Q: What surface of the target, a helix-turn-helix transcriptional regulator from Cyanophyceae, does the binder cover?

A: Mainly a hydrophobic patch formed by the first helix, a later helix and the loop that follows it, with acidic residues at the rim. All structures and binding effects here are computed, not measured.

Q: The target sequence is MHTVAEAIRELMELQQMSVRKVSARIAEQHGGSPSGYTQQISRILNDPTYDPTLSTVQKILSALNVSLWQTKTPIEPSALSGEAIAQLTTRLDQLSADVADLKSEMSDLKRMLTTALQREPVSR

The starting design, a three-helix minibinder of 67 residues, is MSRRERRRRRADIYISRYLAFFIRQILQALASGNPEDARRFRARYRLLRAFAKRGEGEEIFFAFALQ

Predicted complex (target, then binder):
Amino acid sequence: MHTVAEAIRELMELQQMSVRKVSARIAEQHGGSPSGYTQQISRILNDPTYDPTLSTVQKILSALNVSLWQTKTPIEPSALSGEAIAQLTTRLDQLSADVADLKSEMSDLKRMLTTALQREPVSR
Amino acid sequence: MSRRERRRRRADIYISRYLAFFIRQILQALASGNPEDARRFRARYRLLRAFAKRGEGEEIFFAFALQ
Repeated sequence: MHTVAEAIRELMELQQMSVRKVSARIAEQHGGSPSGYTQQISRILNDPTYDPTLSTVQKILSALNVSLWQTKTPIEPSALSGEAIAQLTTRLDQLSADVADLKSEMSDLKRMLTTALQREPVSR
Repeated sequence: MSRRERRRRRADIYISRYLAFFIRQILQALASGNPEDARRFRARYRLLRAFAKRGEGEEIFFAFALQ
């Protein structure tokens, strides 16, 4: 899972926490082997096919003093209306579609150039 | 609407509001010249979205709310 791995790596970097330090803290909080947690975290960070559980990710976040929410005390979400959220989502979808269109155009150009360069020299 | 459907809908609304909140915080942090805060909010946004897409939003919501 690239997105989960990238997020965990970024939080560790921001707090200057190594895999070893995070593993040791998980062992302090939950018991178990620091070396076992080190292998697990290394797999999360380096194996894009590994899909860690929510429970595992929550242990890592707890060791980093991070929650998936803003704070311990619930805060009211912003005054952004459902309409504003829908607008932002639409703009993100539009950007994604534009990127996909550009990729398609580049793929078509590459295919055309490849075909032209591989065309056998035959009299027309 | 069943009681179970109402709980799931409430969790989905709450998760969506937090996802929108994180997006706004990312944008505010960038506008304020604070890329470290933007990175912190982006990481939390990515994690929350990833597990919500896996259908684990209800588990996240109730686990956090009980703390």

The first design carries the binder mutations S16N and F64Y. What is the predicted effect on binding?

A: Improvement. On the binder's third helix, F64 lies against target S67 and W69. Tyrosine keeps W69 and trades S67 for Q58, a polar neighbour that may suit its hydroxyl. Position 16 has no lasting contact either way, but the credit cannot be divided. Both mutations enter the working design.

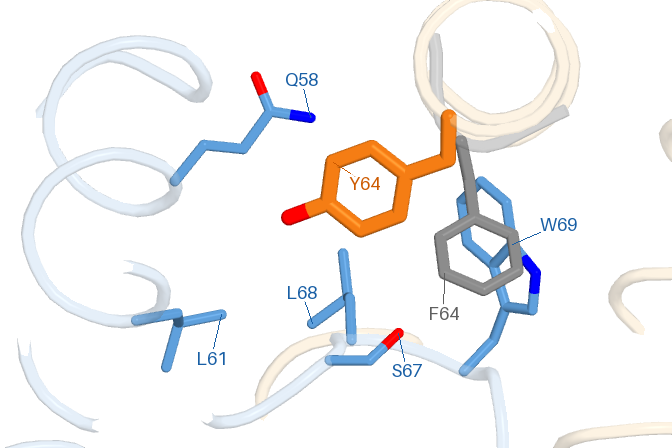
F64Y near target Q58 and W69, with the old side chain gray, the new one orange and target residues blue. Only one of the repeated predictions is pictured each time, with dashes for its possible hydrogen bonds; the text follows the consensus of the predictions, so the two can differ.

Q: Do F21R and L30M strengthen or weaken the complex?

A: Neither, as predicted. In the first helix, F21 rests on target T71, while arginine reaches I75 and hydrogen-bonds to the P74 backbone. Methionine gives up L30's faint touch on target L95. Gains and losses may cancel, and neither mutation is kept.

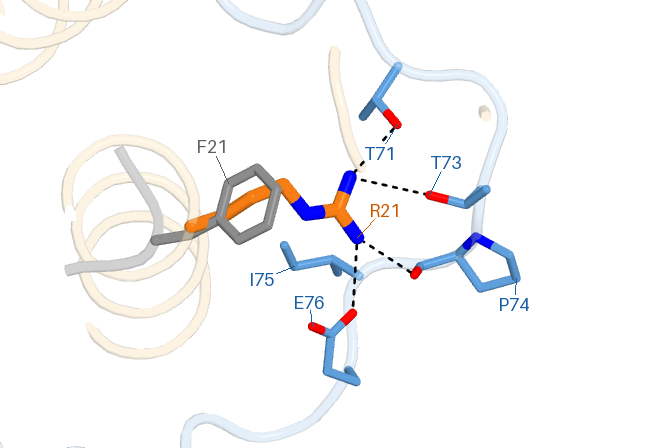
F21R beside target T71, P74 and I75.

Q: Following A43L and Y64Q, how does the binder compare with the working design?

A: It is predicted to bind far worse. A43, on the second helix, sits against target A7 and L11. Leucine adds E10 but may crowd a spot suited to a methyl group. Glutamine at 64 still meets target W69, but loses Q58 and has no ring to offer.

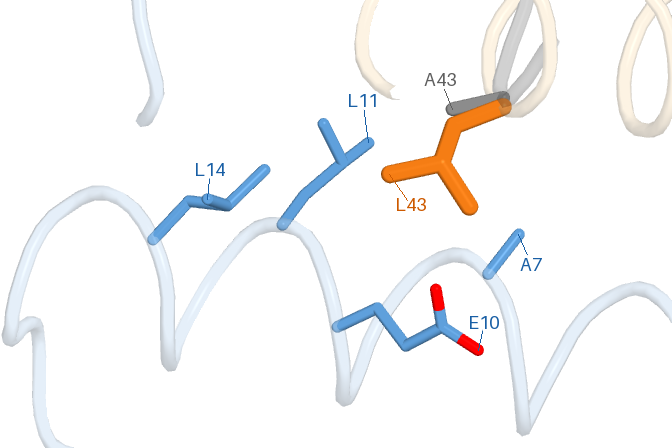
A43L against target A7, E10 and L11.

Q: Is the design with F21H and R54W an improvement?

A: No, a large predicted step backward. Histidine keeps target T71 and adds I75. Binder R54 forms a salt bridge with target D51 and a hydrogen bond to the P52 backbone. Tryptophan exchanges both for packing on V4, plausibly the costlier change.

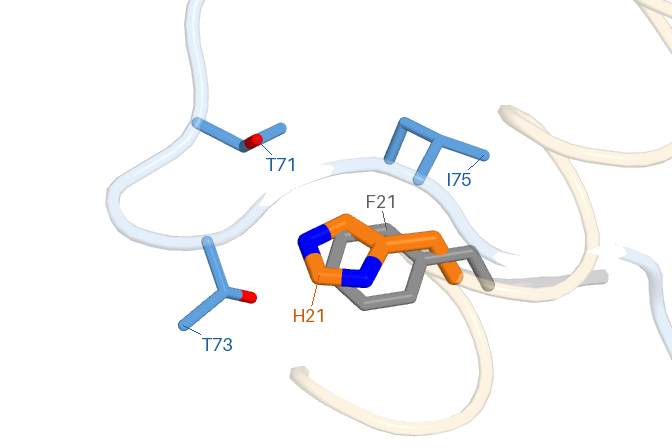
F21H near target T71, T73 and I75.

Q: Would you class Q25Y with R42T as affinity-enhancing, affinity-reducing or neutral?

A: Affinity-reducing, in the prediction. Tyrosine gives position 25 a new hydrogen bond to target T73. Binder R42, paired with target E10 at the start, has no stable partner in the working design, and threonine finds none. These contacts leave the decline unexplained.

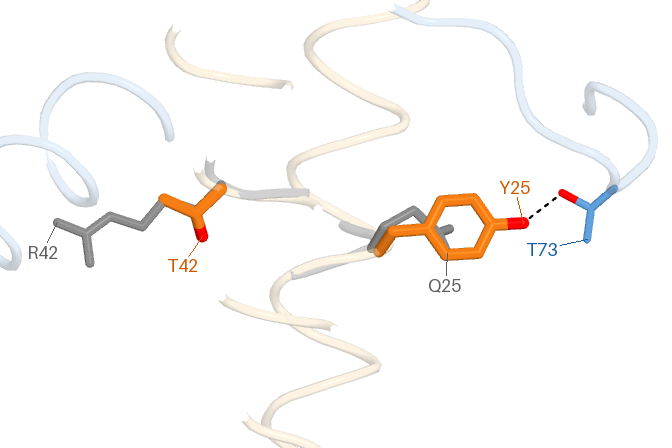
Q25Y and R42T, with target T73.

Q: Is binding better after L47F and A50I, or not?

A: No, it is predicted to be far worse. Binder L47 nestles among target V4, A7, L61 and L68, while A50 grazes V4. Enlarging both may overfill the space, though the variant cannot be placed reliably, so its contacts are unknown.

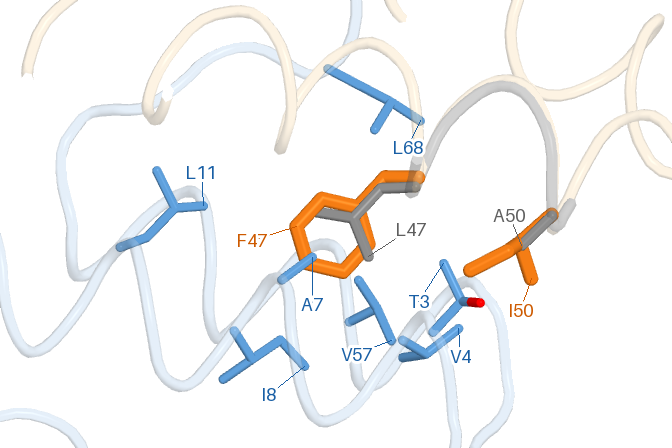
L47F and A50I laid onto the earlier pose, near target V4, A7 and L68.

Q: A verdict on the predicted effect of R4K with R42L?

A: None. Neither arginine holds on to the target. Lysine does not either, and leucine only brushes target L92, perhaps too lightly to matter. The working design stays as it is.

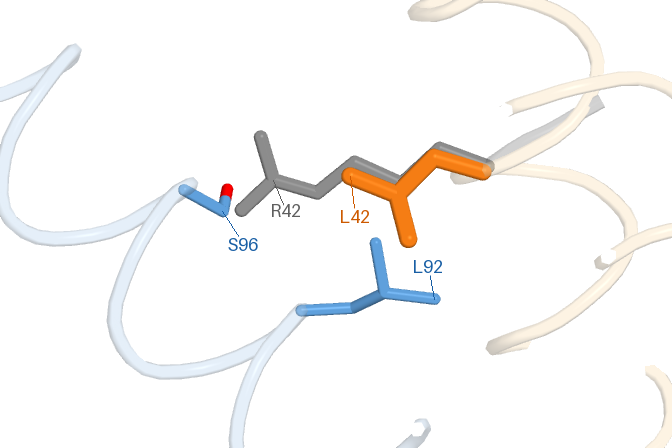
R42L near target L92 and S96.

Q: Do R17S and R42Y make the complex stronger or weaker?

A: Stronger, by prediction. Both replace arginines that lack steady partners. Serine lies against target P77 and hydrogen-bonds to the S78 backbone. Tyrosine packs against target L92 and S96 and hydrogen-bonds to D93. Its long ring and polar tip may reach what threonine and leucine could not, though serine may share the credit. Both are carried forward.

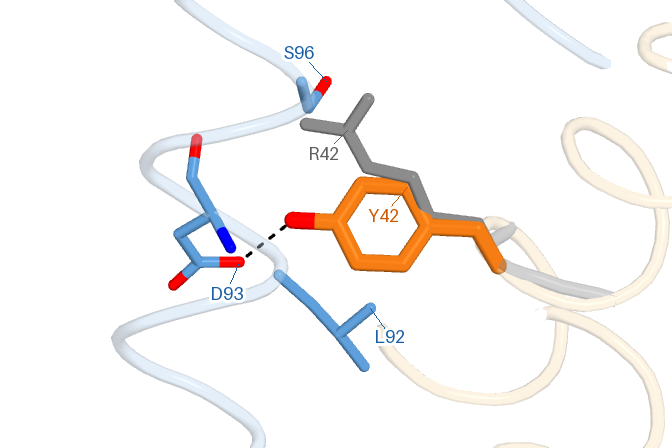
R42Y beside target L92, D93 and S96.

Q: How does a design with Y42S and F51H compare?

A: Its predicted binding is much weaker. Serine loses all of the tyrosine's contacts. Binder F51 covers target V4, T53, L54 and V57, whereas histidine retains only L54 and V57. A smaller, more polar ring probably suits this greasy patch poorly, but either loss could be responsible.

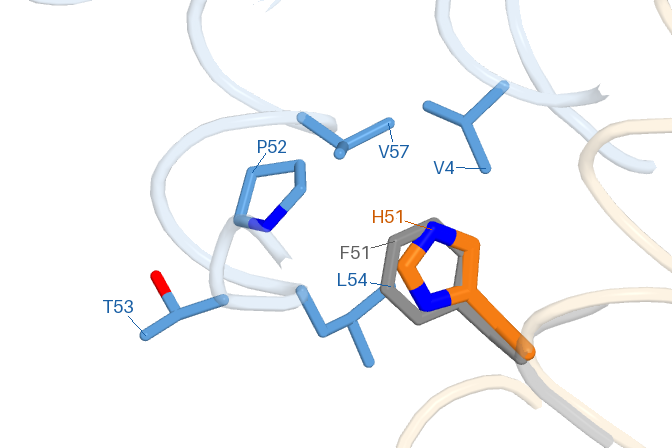
F51H against target V4, T53, L54 and V57.

Q: Do S17V and E59F improve on the working design?

A: No, they are a major predicted setback. Valine touches target T73, P77 and L80 but cannot make serine's side-chain hydrogen bond. Binder E59 rests on target L54, and phenylalanine finds no partner. Binder R44 and Y45 also lose hydrogen bonds, which suggests a wider disturbance.

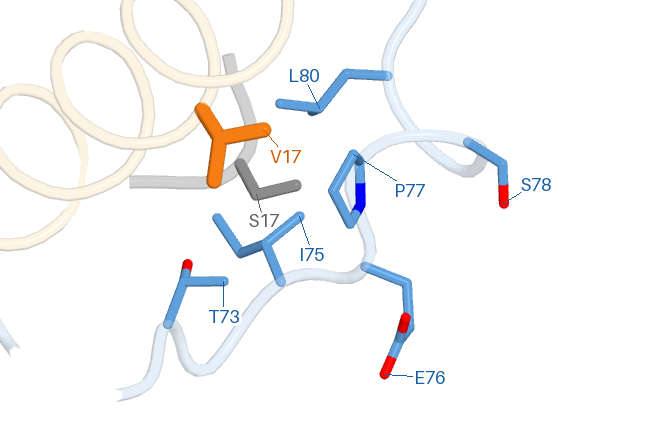
S17V near target T73, P77, S78 and L80.

Q: How would you classify the effect of E36K and L47V on affinity?

A: As a predicted reduction. Lysine lies on target L14 just as glutamate does, despite the reversed charge. Valine meets target L68 but loses leucine's contacts with V4, A7 and L61, so it may be too short for the pocket.

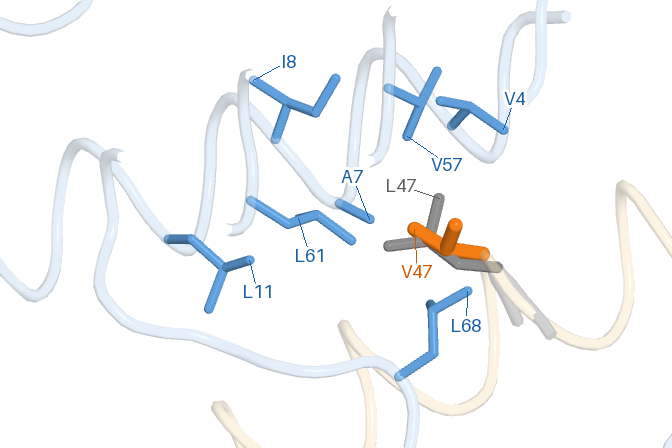
L47V among target V4, A7, L61 and L68.

Q: Is binding better with A20G and L47M?

A: No, the prediction is worse. Methionine keeps leucine's partners and adds target L68, while binder I60 loses L68 and F61 loses target W69. Position 20 only skims the target near L80 either way. Glycine's flexibility could loosen the first helix, so methionine need not be to blame.

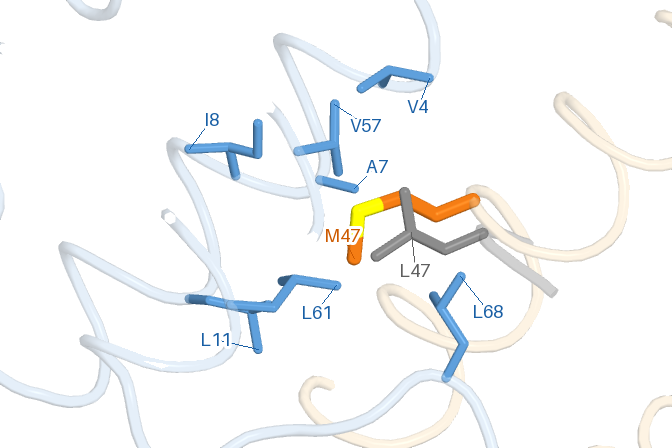
L47M among target V4, A7, L61 and L68.

Q: What is predicted for E36Y with I60T?

A: Decline. Tyrosine simply takes over the contact with target L14. On the third helix, I60 spans target L54, L68 and W69, but threonine reaches only L54. A smaller, polar side chain likely leaves that hydrophobic surface poorly covered.

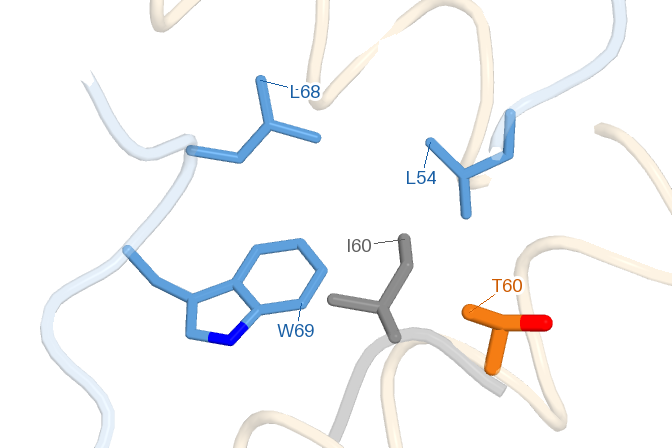
I60T near target L54, L68 and W69.

Q: Do Y18Q and R46I strengthen the complex or weaken it?

A: They are predicted to strengthen it. Binder Y18 lies across target W69, T71 and I75. Glutamine keeps W69 and hydrogen-bonds to T73 and the Q70 backbone, while binder Y14 takes up packing on W69 and I75. At 46, isoleucine gives up arginine's salt bridge with target E6, keeps T3 and adds H2 and A7. Closer fit at either site may outweigh that loss and binder S17's lost contacts. Both join the working design.

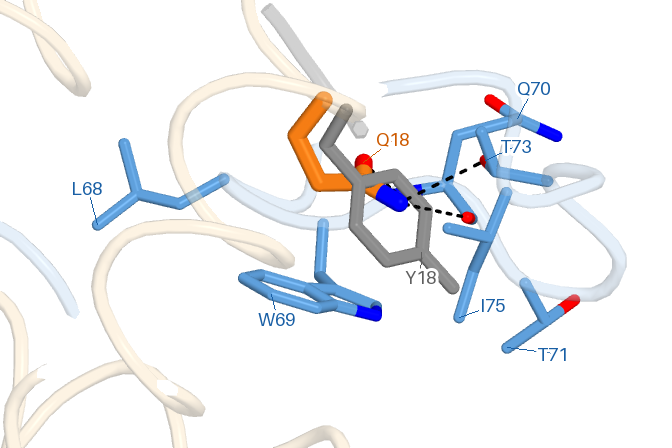
Y18Q beside target W69, Q70 and T73.

Q: After F22Y and I60M, how does binding compare?

A: It is modelled as worse. Binder F22 packs against target L68, whereas tyrosine hydrogen-bonds to its backbone. Methionine keeps isoleucine's partners, target L54 and W69. The new bond may not repay the cost of desolvating a hydroxyl, or flexible methionine may fit less snugly.

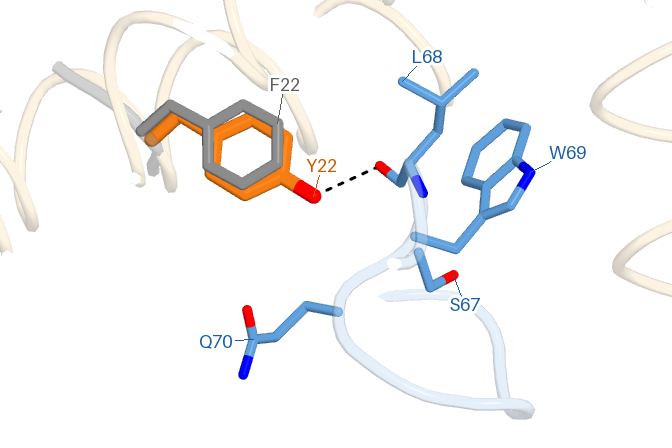
F22Y beside target L68 and W69.

Q: Are R40L and R44I an improvement?

A: No, a predicted step backward. Position 40 only grazes target L11 and L14 with either side chain. Binder R44 hydrogen-bonds to target Q70 and the backbones of S67 and W69. Isoleucine keeps the packing on V66 and adds L68, but cannot replace those bonds, which probably explains the decline.

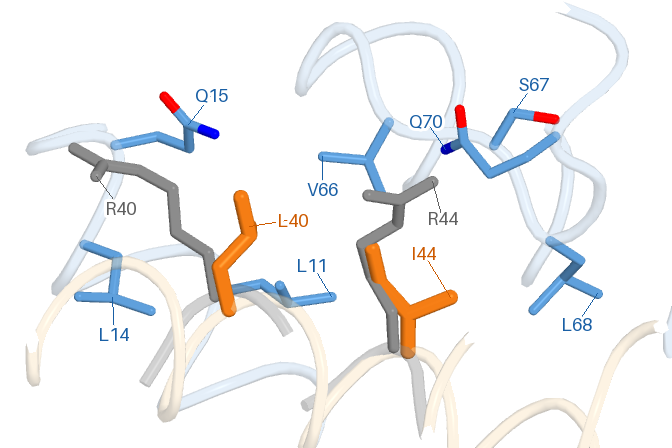
R40L and R44I near target L14, V66, S67 and Q70.

Q: Which design comes out best overall?

A: The one combining S16N, R17S, Y18Q, R42Y, R46I and F64Y. It is predicted to bind far better than the start, with a confidently modelled interface.

Its sequence is MSRRERRRRRADIYINSQLAFFIRQILQALASGNPEDARRFYARYILLRAFAKRGEGEEIFFAYALQ

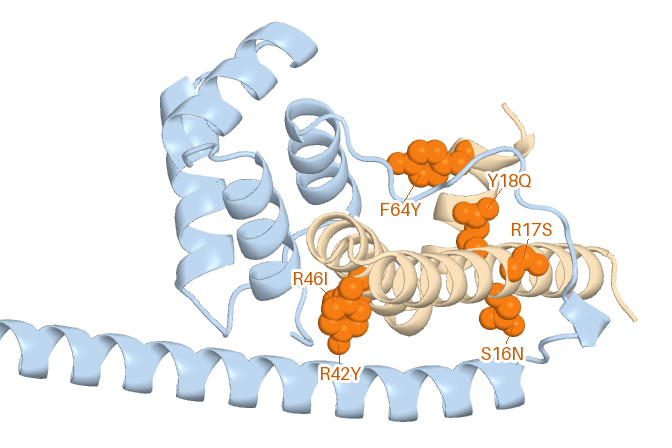
The final complex, with the target pale blue, the binder pale orange and the mutated side chains as orange spheres.

Q: What does this target want from a binder?

A: Since the mutations come in pairs, single-position preferences are inferences. The predictions favor well-fitted hydrophobic side chains on the binder's second helix: small A43 against target A7 and L11, I46 by T3, L47 among V4, A7 and L61, and aromatic F51 over L54 and V57. Binder F22, I60 and Y64 cover the region of target L68 and W69.

Around that core, they favor polar groups with definite partners: binder Q18 and R44 on the target loop around Q70, R54 paired with target D51, and tyrosines at 42 and 64 reaching target D93 and Q58.

They disfavor adding bulk at binder positions 43, 47 and 50, putting smaller or more polar residues at 47, 51 and 60, and replacing the arginines at 44 and 54 with hydrophobic residues.